Fitting a nanobody to the helices and loops of GspF

A surface that mixes small side chains, charged groups and exposed backbone poses an awkward chemical problem. A binder must cover the nonpolar patches closely, while replacing the hydrogen bonds to water that buried polar groups give up. Such a surface, built from helices and adjoining loops, was the site considered here on the general secretion pathway protein GspF of Gammaproteobacteria.

The target sequence was: MYSVQPKTAEEYVRLVEQALIEIDELRACFEFDMEDAGGQLGYLEPLEQGLKELRASMADGSYHFENRDLAFMEIANKYKSQLPFAHLLAVINHTHRNGLAVDEA

The starting binder was a nanobody (VHH) with this sequence: QVQLVESGGGLVQAGGSLRLSCAASGSIPSDNLMGWYRQAPGKQRELVAAIFRDGLPNYADSVKGRFTISRDNAKNTVYLQMNSLKPGDTAVYYCNLIQFRRTSTTQYWGQGTQVTVSS

Folding the sequences together gives this model.
């Protein structure tokens, strides 16, 4: 279920990893159908790189939340109709803009 | 506040192994990432490996398959098993803990431990 906003950094990273898995699965679908991934799925490369950079930044301590869309969201929005996991990317971006869903008393 | 104390560094021949340990003490935050960074002379400090409390790890490409990170939450200790060491692994290794809050992070660093790999 991708609609739940993460409460911890660990949950957030797991969403990012899940998005990377979804990209791999989408590529595998095209290879199975014998379509050339290079021309039709070229947009996945910068999307994948952006997600990898996000994960790396959380691991190396350089990540910060910001009320601004993640850079890869431009690509995600442009190709939304081709992305079966677009909602997952939206949750990741919402968390970036709004922070972790910690409970406050 | 968190204090980090590294141990296990030293001199080893190429192909050898070392195990680093880092004990955290003080007020250990519940949402944290522990890890190891290294810095060789004239180079920037770089991430080697990091691990969340549930055991989810992350590795630099240069150490994948050779290094293994693990943690013991009861002891608040993180370990780095370094196998198949190469002269290029020579560096000061620093323990790190990142505390995550709603919209911010705080980092804590150890003093560092020297690892030297001779050819």

All structures were computed, and each effect reflects a prediction model's score for the interface rather than a measurement. Residues were numbered sequentially along each chain, without an antibody numbering scheme.

The nanobody began with its three binding loops, CDR1, CDR2 and CDR3, against the target, while its framework residues Tyr37 and Leu47 met the patch around target Ala59 and Asp60. Each mutant was made from and compared with the best design so far, called the reference.

The first substitution, p.Phe100Gly, removed a CDR3 ring that rested on target Ala9. The mutant ranked far worse and was discarded. It could not be placed on the target with confidence. Lost nonpolar contact was one likely cause, and the flexibility of glycine may also have loosened the loop.

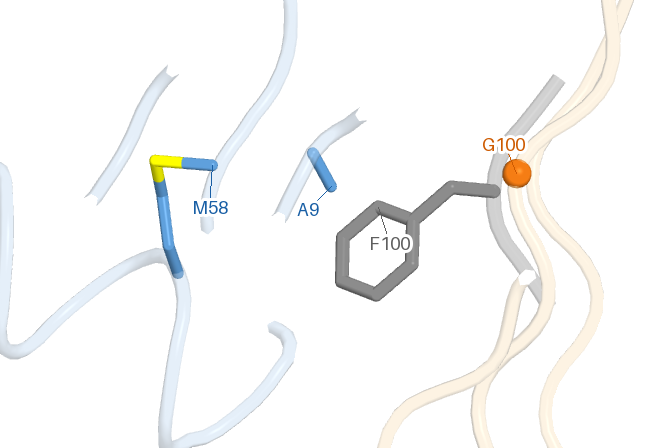
The p.Phe100Gly mutant is overlaid on the reference pose near target Ala9 and Met58, with the old residue gray, the new one orange and target residues blue. Dashes in these pictures mark polar contacts in a single prediction; only those that persist from model to model count as bonds in the text.

In p.Arg102Lys, one basic CDR3 residue replaced another. The arginine had hydrogen-bonded to the backbone of target Asn98, paired its main chain with Leu100, touched Val102 and formed a salt bridge with Glu104. This mutant was predicted to bind better and became the reference. Lysine kept the main-chain pairing, added a hydrogen bond to the Leu100 backbone and lay against Gly99, Val102 and Glu104. Its smaller charged tip probably fitted this target loop well enough to offset the lost salt bridge and Asn98 bond.

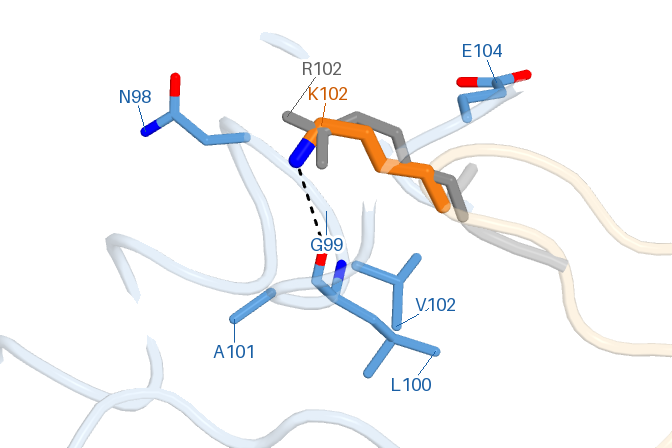
The p.Arg102Lys site is shown with target Asn98, Gly99, Leu100, Val102 and Glu104.

Next, p.Lys102Gln put a neutral amide in place of the lysine that lay along target Gly99, Leu100, Val102 and Glu104. The modelled interaction became much weaker, so lysine stayed. No reliable pose emerged, but a positive charge plausibly suited the backbone carbonyls and nearby carboxylate better than an amide did.

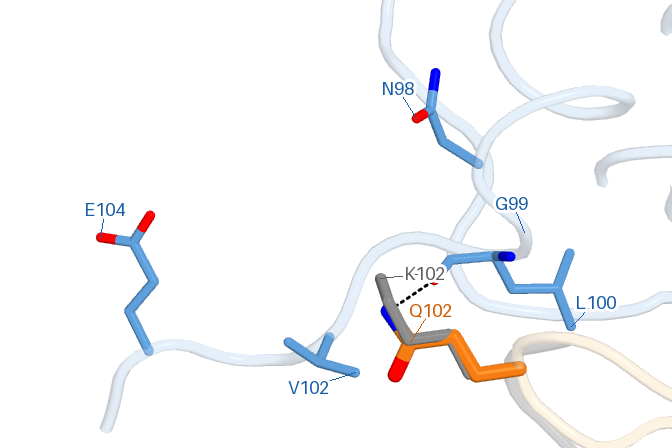
Target Asn98, Gly99, Leu100, Val102 and Glu104 are drawn around p.Lys102Gln.

In CDR2, p.Leu56Tyr enlarged a residue that touched target Glu10 and Arg14. The result was inferior by the score, and leucine was retained. Tyrosine reached instead to Val13 and Glu17, making a hydrogen bond with the latter. An exposed hydrogen bond competes with water, and this one may not have repaid the loss of leucine's packing.

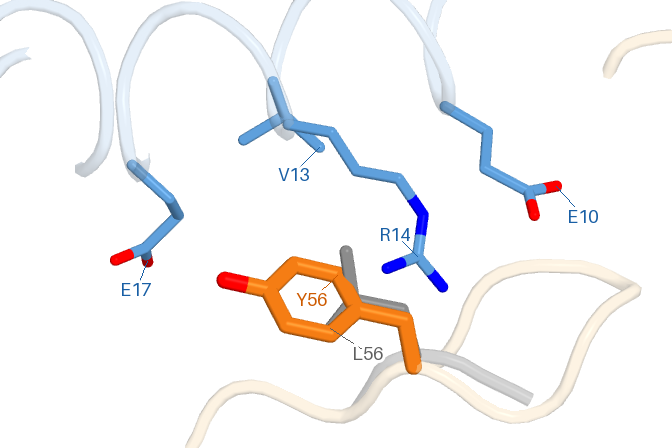
The p.Leu56Tyr site appears beside target Glu10, Val13, Arg14 and Glu17.

The substitution p.Lys102Ile exchanged the lysine bonded to the backbone of target Leu100 for a branched hydrocarbon. It was predicted to diminish binding greatly and was dropped. The placement of the nanobody became uncertain. Isoleucine's side chain offered neither charge nor a hydrogen-bond donor, which probably made it a poor neighbor for exposed backbone.

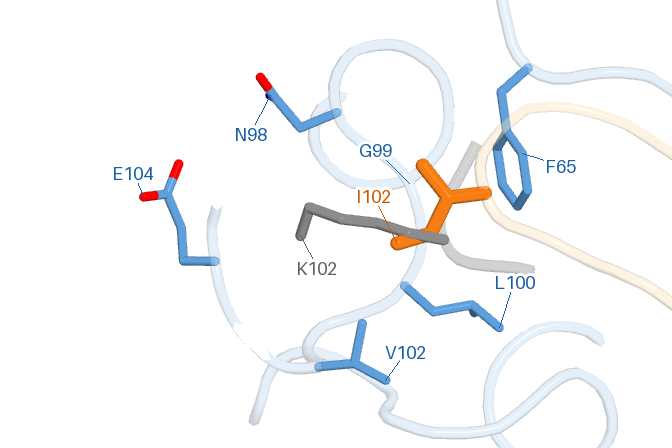
Target Phe65, Gly99, Leu100, Val102 and Glu104 are shown with p.Lys102Ile.

One position along CDR3, p.Thr103Arg lengthened a residue that only grazed target Phe65, Asn98 and Gly99. The modelled interaction got stronger, and this mutant became the reference. Arginine lay against Asn98 and hydrogen-bonded to the backbone of target Arg97 and Asn98, while binder Lys102 gained a bond to the backbone of target Val102. The longer side chain may have brought its donors within reach of carbonyls that threonine had missed.

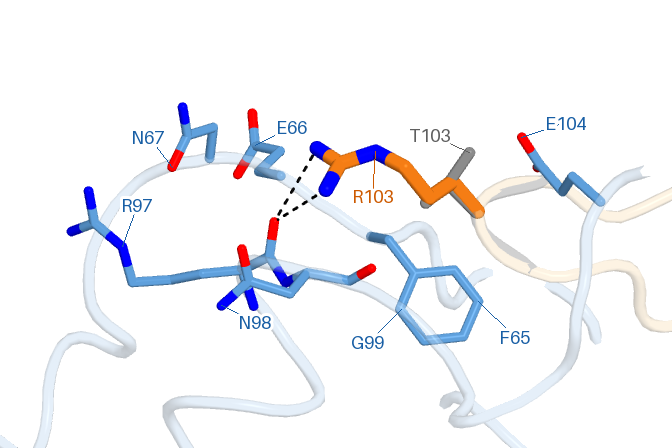
The p.Thr103Arg site is shown with target residues including Phe65, Arg97, Asn98 and Gly99.

With p.Phe100Arg, a flexible cation replaced the ring on target Ala9. This mutant was predicted to bind far worse and was set aside. It yielded no trustworthy pose, although a charged group would be expected to make a poor partner for alanine's methyl group.

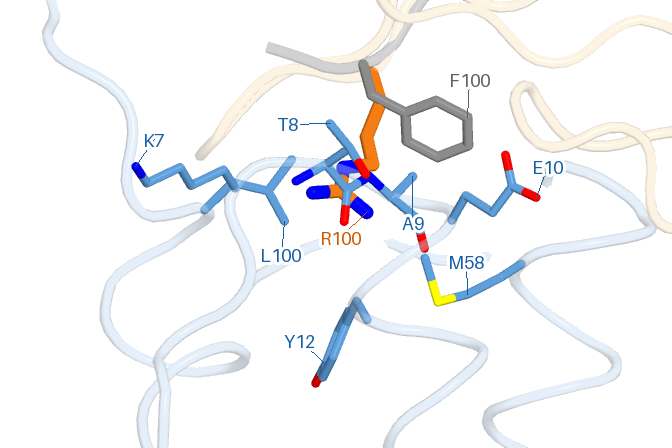
The p.Phe100Arg mutant is overlaid on the reference pose near target Lys7, Ala9, Tyr12 and Met58.

In CDR1, p.Asp31Glu added a methylene group to an aspartate that touched target Thr8 and hydrogen-bonded to the backbone of Ala9. The mutant ranked far worse, and aspartate stayed. No dependable complex was obtained. Since the charge was unchanged, reach probably mattered: Ala9 lay at the start of a helix, where a precisely placed carboxylate could accept a bond from an unpaired backbone amide.

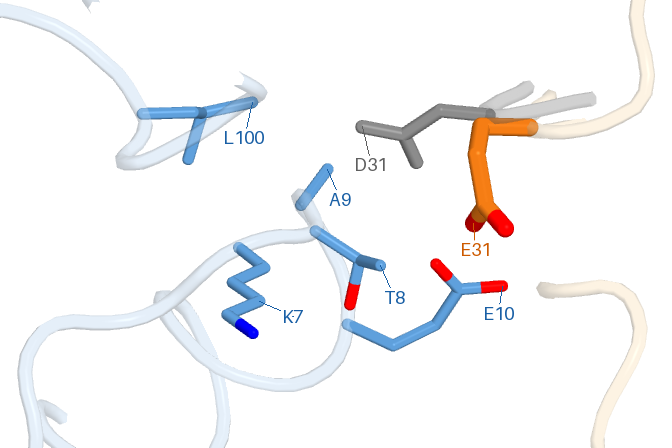
Target Lys7, Thr8, Ala9, Glu10 and Leu100 are drawn around p.Asp31Glu.

The CDR3 substitution p.Gln107Arg altered a glutamine that hydrogen-bonded to the backbone of target Gly61. By the score it was greatly inferior, and it was not kept. Arginine touched Gly61 and bonded to the backbone of both Asp60 and Gly61. Elsewhere, binder Asp54 gained a salt bridge with target Arg14, while binder Lys102 lost its bond to target Val102. These contacts did not readily explain so large a decline.

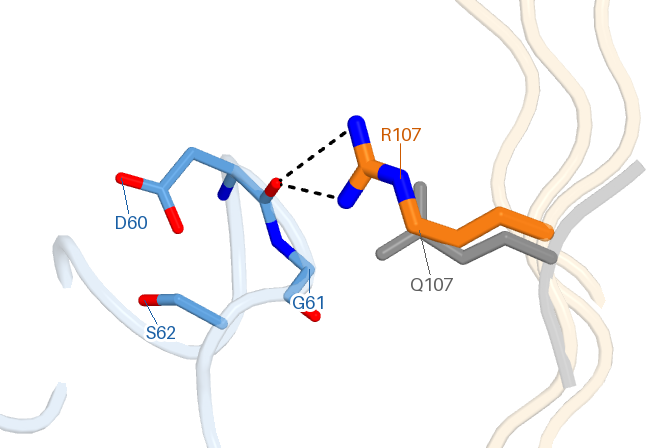
The p.Gln107Arg site appears beside target Asp60, Gly61 and Ser62.

In CDR2, p.Asp54Glu extended an aspartate that touched target Glu10 and made a backbone hydrogen bond with it, holding two negative charges close together. The substitution was predicted to boost binding and entered the reference. Glutamate kept the contact and the bond without the close approach of like charges, and binder Gly55 gained its own backbone bond to Glu10. Relief of repulsion probably helped outweigh two losses, the contact of binder Leu56 with Glu10 and the bond from binder Lys102 to target Val102.

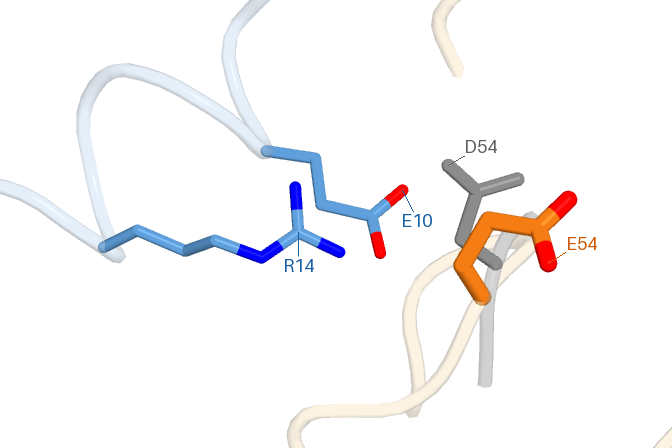
Target Glu10 and Arg14 are shown with p.Asp54Glu.

The substitution p.Arg103Ser shortened the residue that now lay on target Asn98 and bonded to its backbone. The ranking was essentially unchanged, so the reference stood. Serine only brushed Phe65, Asn98 and Gly99, much as threonine had. Arginine's contacts therefore seemed dispensable in this background, which cast doubt on them as the whole explanation for its earlier advantage.

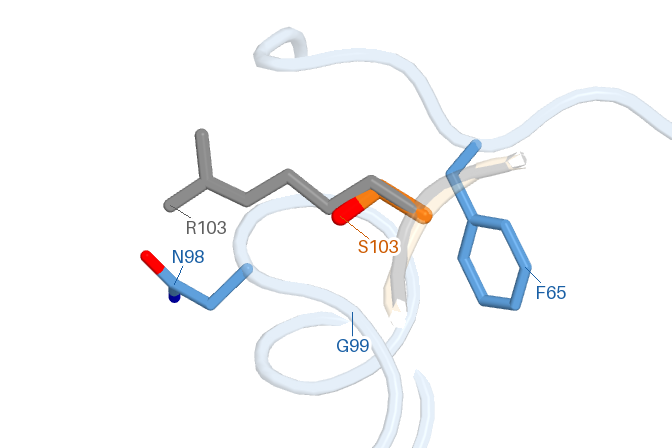
The p.Arg103Ser site is shown with target Phe65, Asn98 and Gly99.

At the neighboring position, p.Ser104Ile added nonpolar bulk to a CDR3 residue that scarcely reached target Phe65. The modelled interaction weakened sharply, and serine was retained. Isoleucine engaged Phe65 no better, and binder Lys102 lost a hydrogen bond to the backbone of target Leu100. The cost may thus have been indirect, with the branched residue disturbing the shape of the loop.

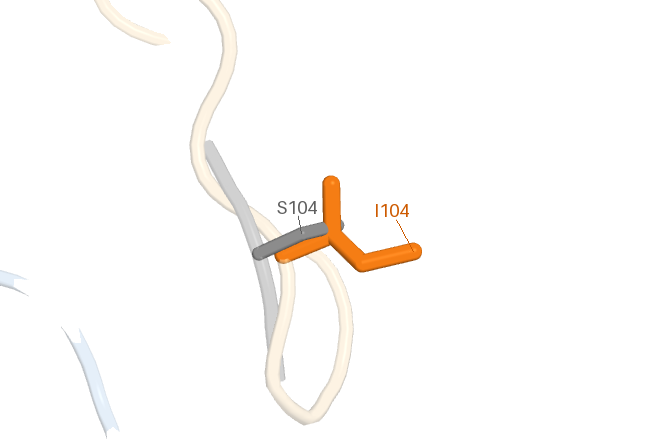
The p.Ser104Ile site is shown with no target residue near enough to be drawn.

In p.Phe100Gln, a neutral polar side chain took the place of the ring against target Ala9. This mutant ranked far below the reference and was discarded. Glutamine still touched Ala9; binder Arg103 gained a bond to the backbone of target Arg97, and binder Gly55 lost its bond to Glu10. Together with the glycine and arginine mutants, this suggested that the position needed the bulk and nonpolar face of the ring.

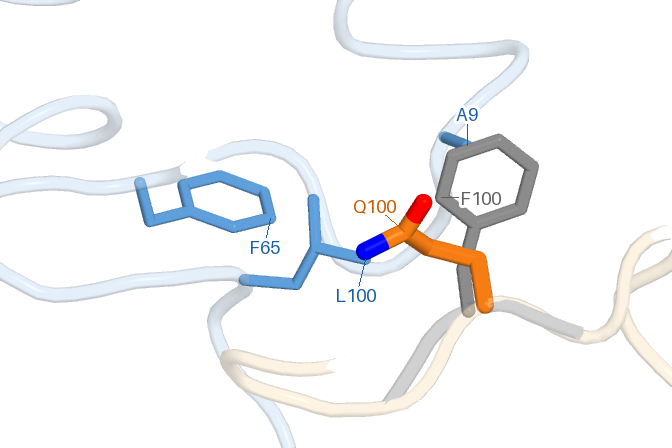
Target Ala9, Phe65 and Leu100 are drawn around p.Phe100Gln.

The substitution p.Arg103Lys preserved the charge of the residue that touched and hydrogen-bonded to target Asn98. Predicted binding was about the same, and arginine remained in the reference. Lysine kept the contact without the hydrogen bond, further evidence that this bond contributed little.

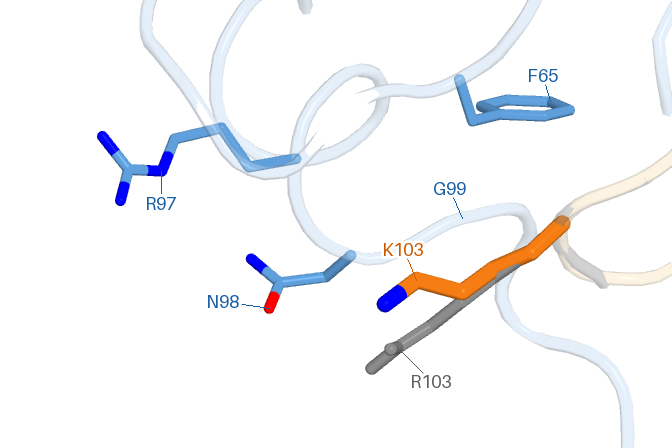
The p.Arg103Lys site appears beside target Phe65, Arg97, Asn98 and Gly99.

With p.Asp31Lys, the charge was reversed on the residue that lay against target Thr8 and Ala9 and bonded to the Ala9 backbone. The mutant was far inferior by the score and was dropped. Its binding mode could not be assigned reliably. Lysine's side chain could not accept a hydrogen bond, and its charge probably suited neither the start of the helix nor nearby target Lys7.

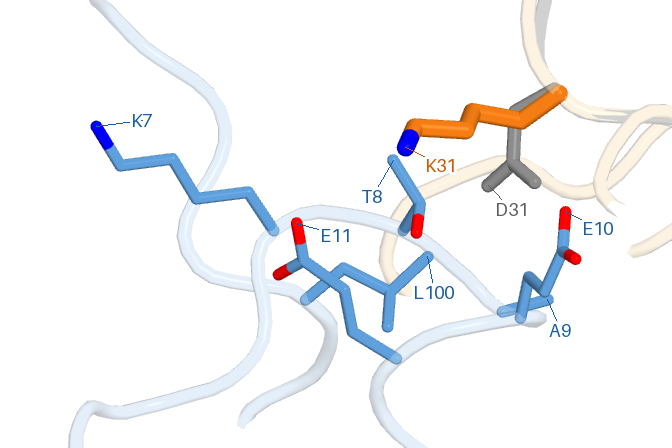
The p.Asp31Lys mutant is overlaid on the reference pose near target Lys7, Thr8, Ala9 and Glu10.

In CDR2, p.Phe52Arg replaced a ring that covered target Ala9, Glu10 and Val13. Predicted binding fell steeply, so phenylalanine stayed. Arginine kept the Glu10 and Val13 contacts and formed a salt bridge with Glu17, but it left Ala9 and approached the like charge of target Arg14. Binder Ile98 gained contact with Gly61, while binder Leu56 and Lys102 parted from Val13 and Gly99, respectively. The salt bridge apparently could not compensate for repulsion and poorer nonpolar packing.

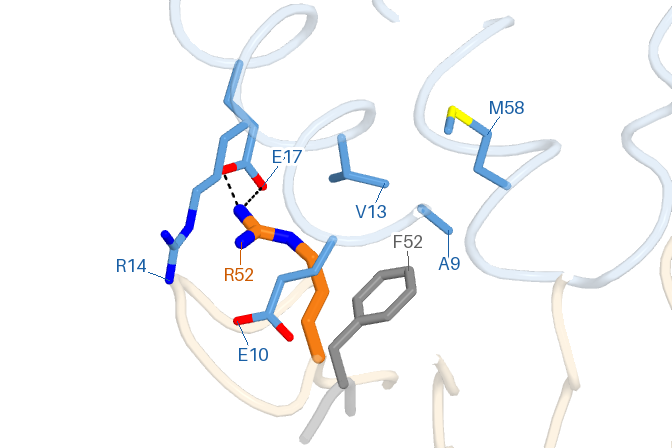
Target Ala9, Glu10, Val13, Arg14 and Glu17 are shown with p.Phe52Arg.

The substitution p.Phe52Gly removed the same ring from target Ala9, Glu10 and Val13, leaving no side chain. It ranked far worse and was not carried forward. No convincing pose was found. Because glycine introduced no charge, loss of the ring was the simplest explanation shared by both mutants at this position.

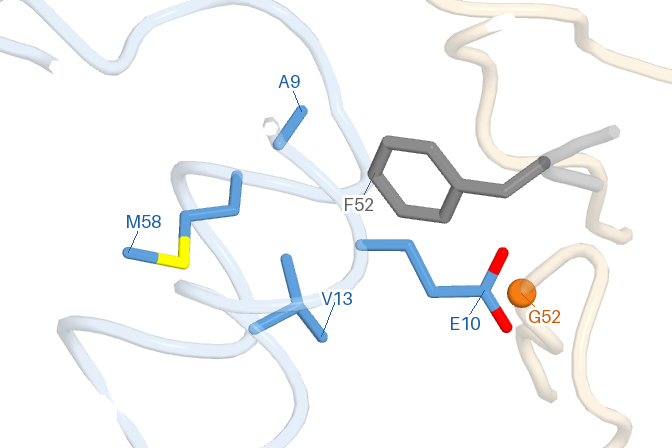
The p.Phe52Gly site is shown with target Ala9, Glu10, Val13 and Met58.

In p.Lys102Ser, a short hydroxyl side chain replaced the lysine that touched target Gly99 and Val102 and bonded to Leu100. The mutant was predicted to bind worse, and lysine was kept. Serine preserved the hydrogen bonding to Leu100 but lost the packing on Gly99 and Val102. The retained bonding may explain why it cost less than glutamine or isoleucine, although those were compared with an earlier reference.

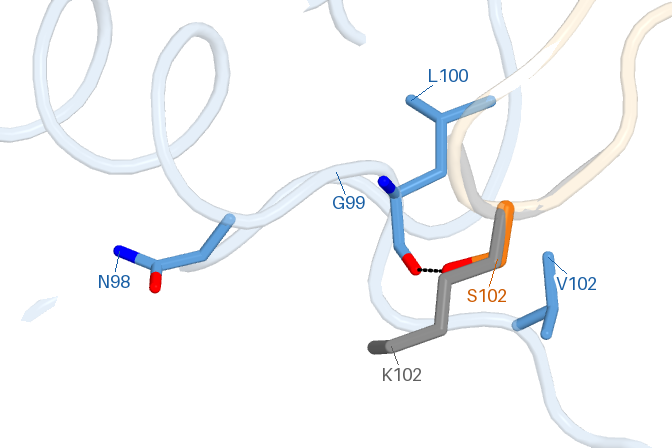
Target Asn98, Gly99, Leu100 and Val102 are drawn around p.Lys102Ser.

The CDR1 substitution p.Leu33Phe put an aromatic ring where leucine met target Ala59. The modelled interaction got much weaker, leaving the reference unchanged. Phenylalanine still touched Ala59, but binder Gly55 lost its backbone bond to target Glu10. The larger ring may have shifted the interface, though the contacts alone did not account for the size of the effect.

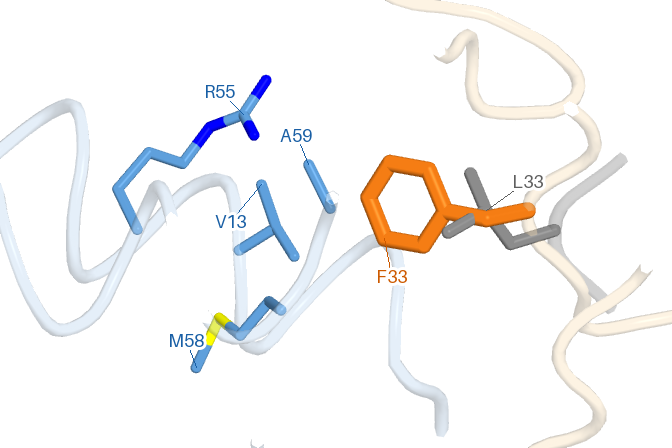
The p.Leu33Phe site appears beside target Val13, Arg55, Met58 and Ala59.

The best design overall carried p.Asp54Glu, p.Arg102Lys and p.Thr103Arg. It ranked far better than the starting nanobody, and its interface was predicted with confidence.

Its sequence was: QVQLVESGGGLVQAGGSLRLSCAASGSIPSDNLMGWYRQAPGKQRELVAAIFREGLPNYADSVKGRFTISRDNAKNTVYLQMNSLKPGDTAVYYCNLIQFRKRSTTQYWGQGTQVTVSS

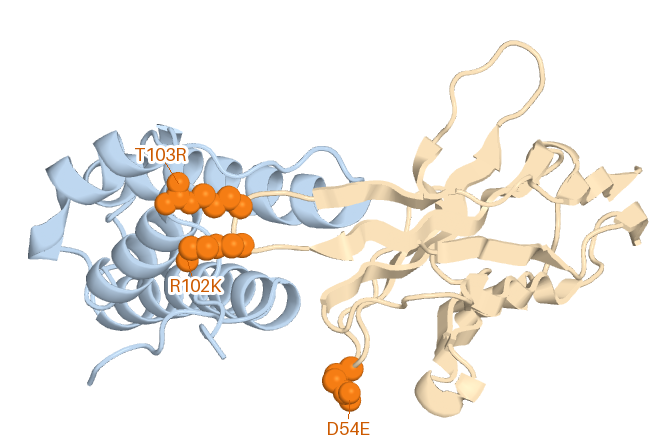
The whole final complex is shown with the target pale blue, the binder pale orange and the side chains that differ from the start as orange spheres.

On the target's helices, the predictions favored closely fitted nonpolar side chains: binder Phe52 over target Ala9, Glu10 and Val13, binder Phe100 on Ala9, and leucine in preference to the aromatic residues tried at binder positions 33 and 56. They also favored acids of the proper length, a short aspartate at position 31 for the Ala9 backbone and a longer glutamate at position 54 beside Glu10. Framework Tyr37 and Leu47, with CDR2 Asn58, covered the patch at target Ala59 and Asp60 but were never varied.

Along the target's loops, the predictions favored hydrogen bonds to backbone, from binder Lys102 to Leu100 and from binder Gln107 to Gly61. Position 103 was more permissive, with arginine, lysine and serine ranking alike. The changes to avoid were removing either phenylalanine ring, lengthening Asp31 or reversing its charge, neutralizing Lys102, and placing isoleucine at position 104 or arginine at 107. An added hydrogen bond or salt bridge was no assurance of stronger predicted binding when the existing fit changed with it.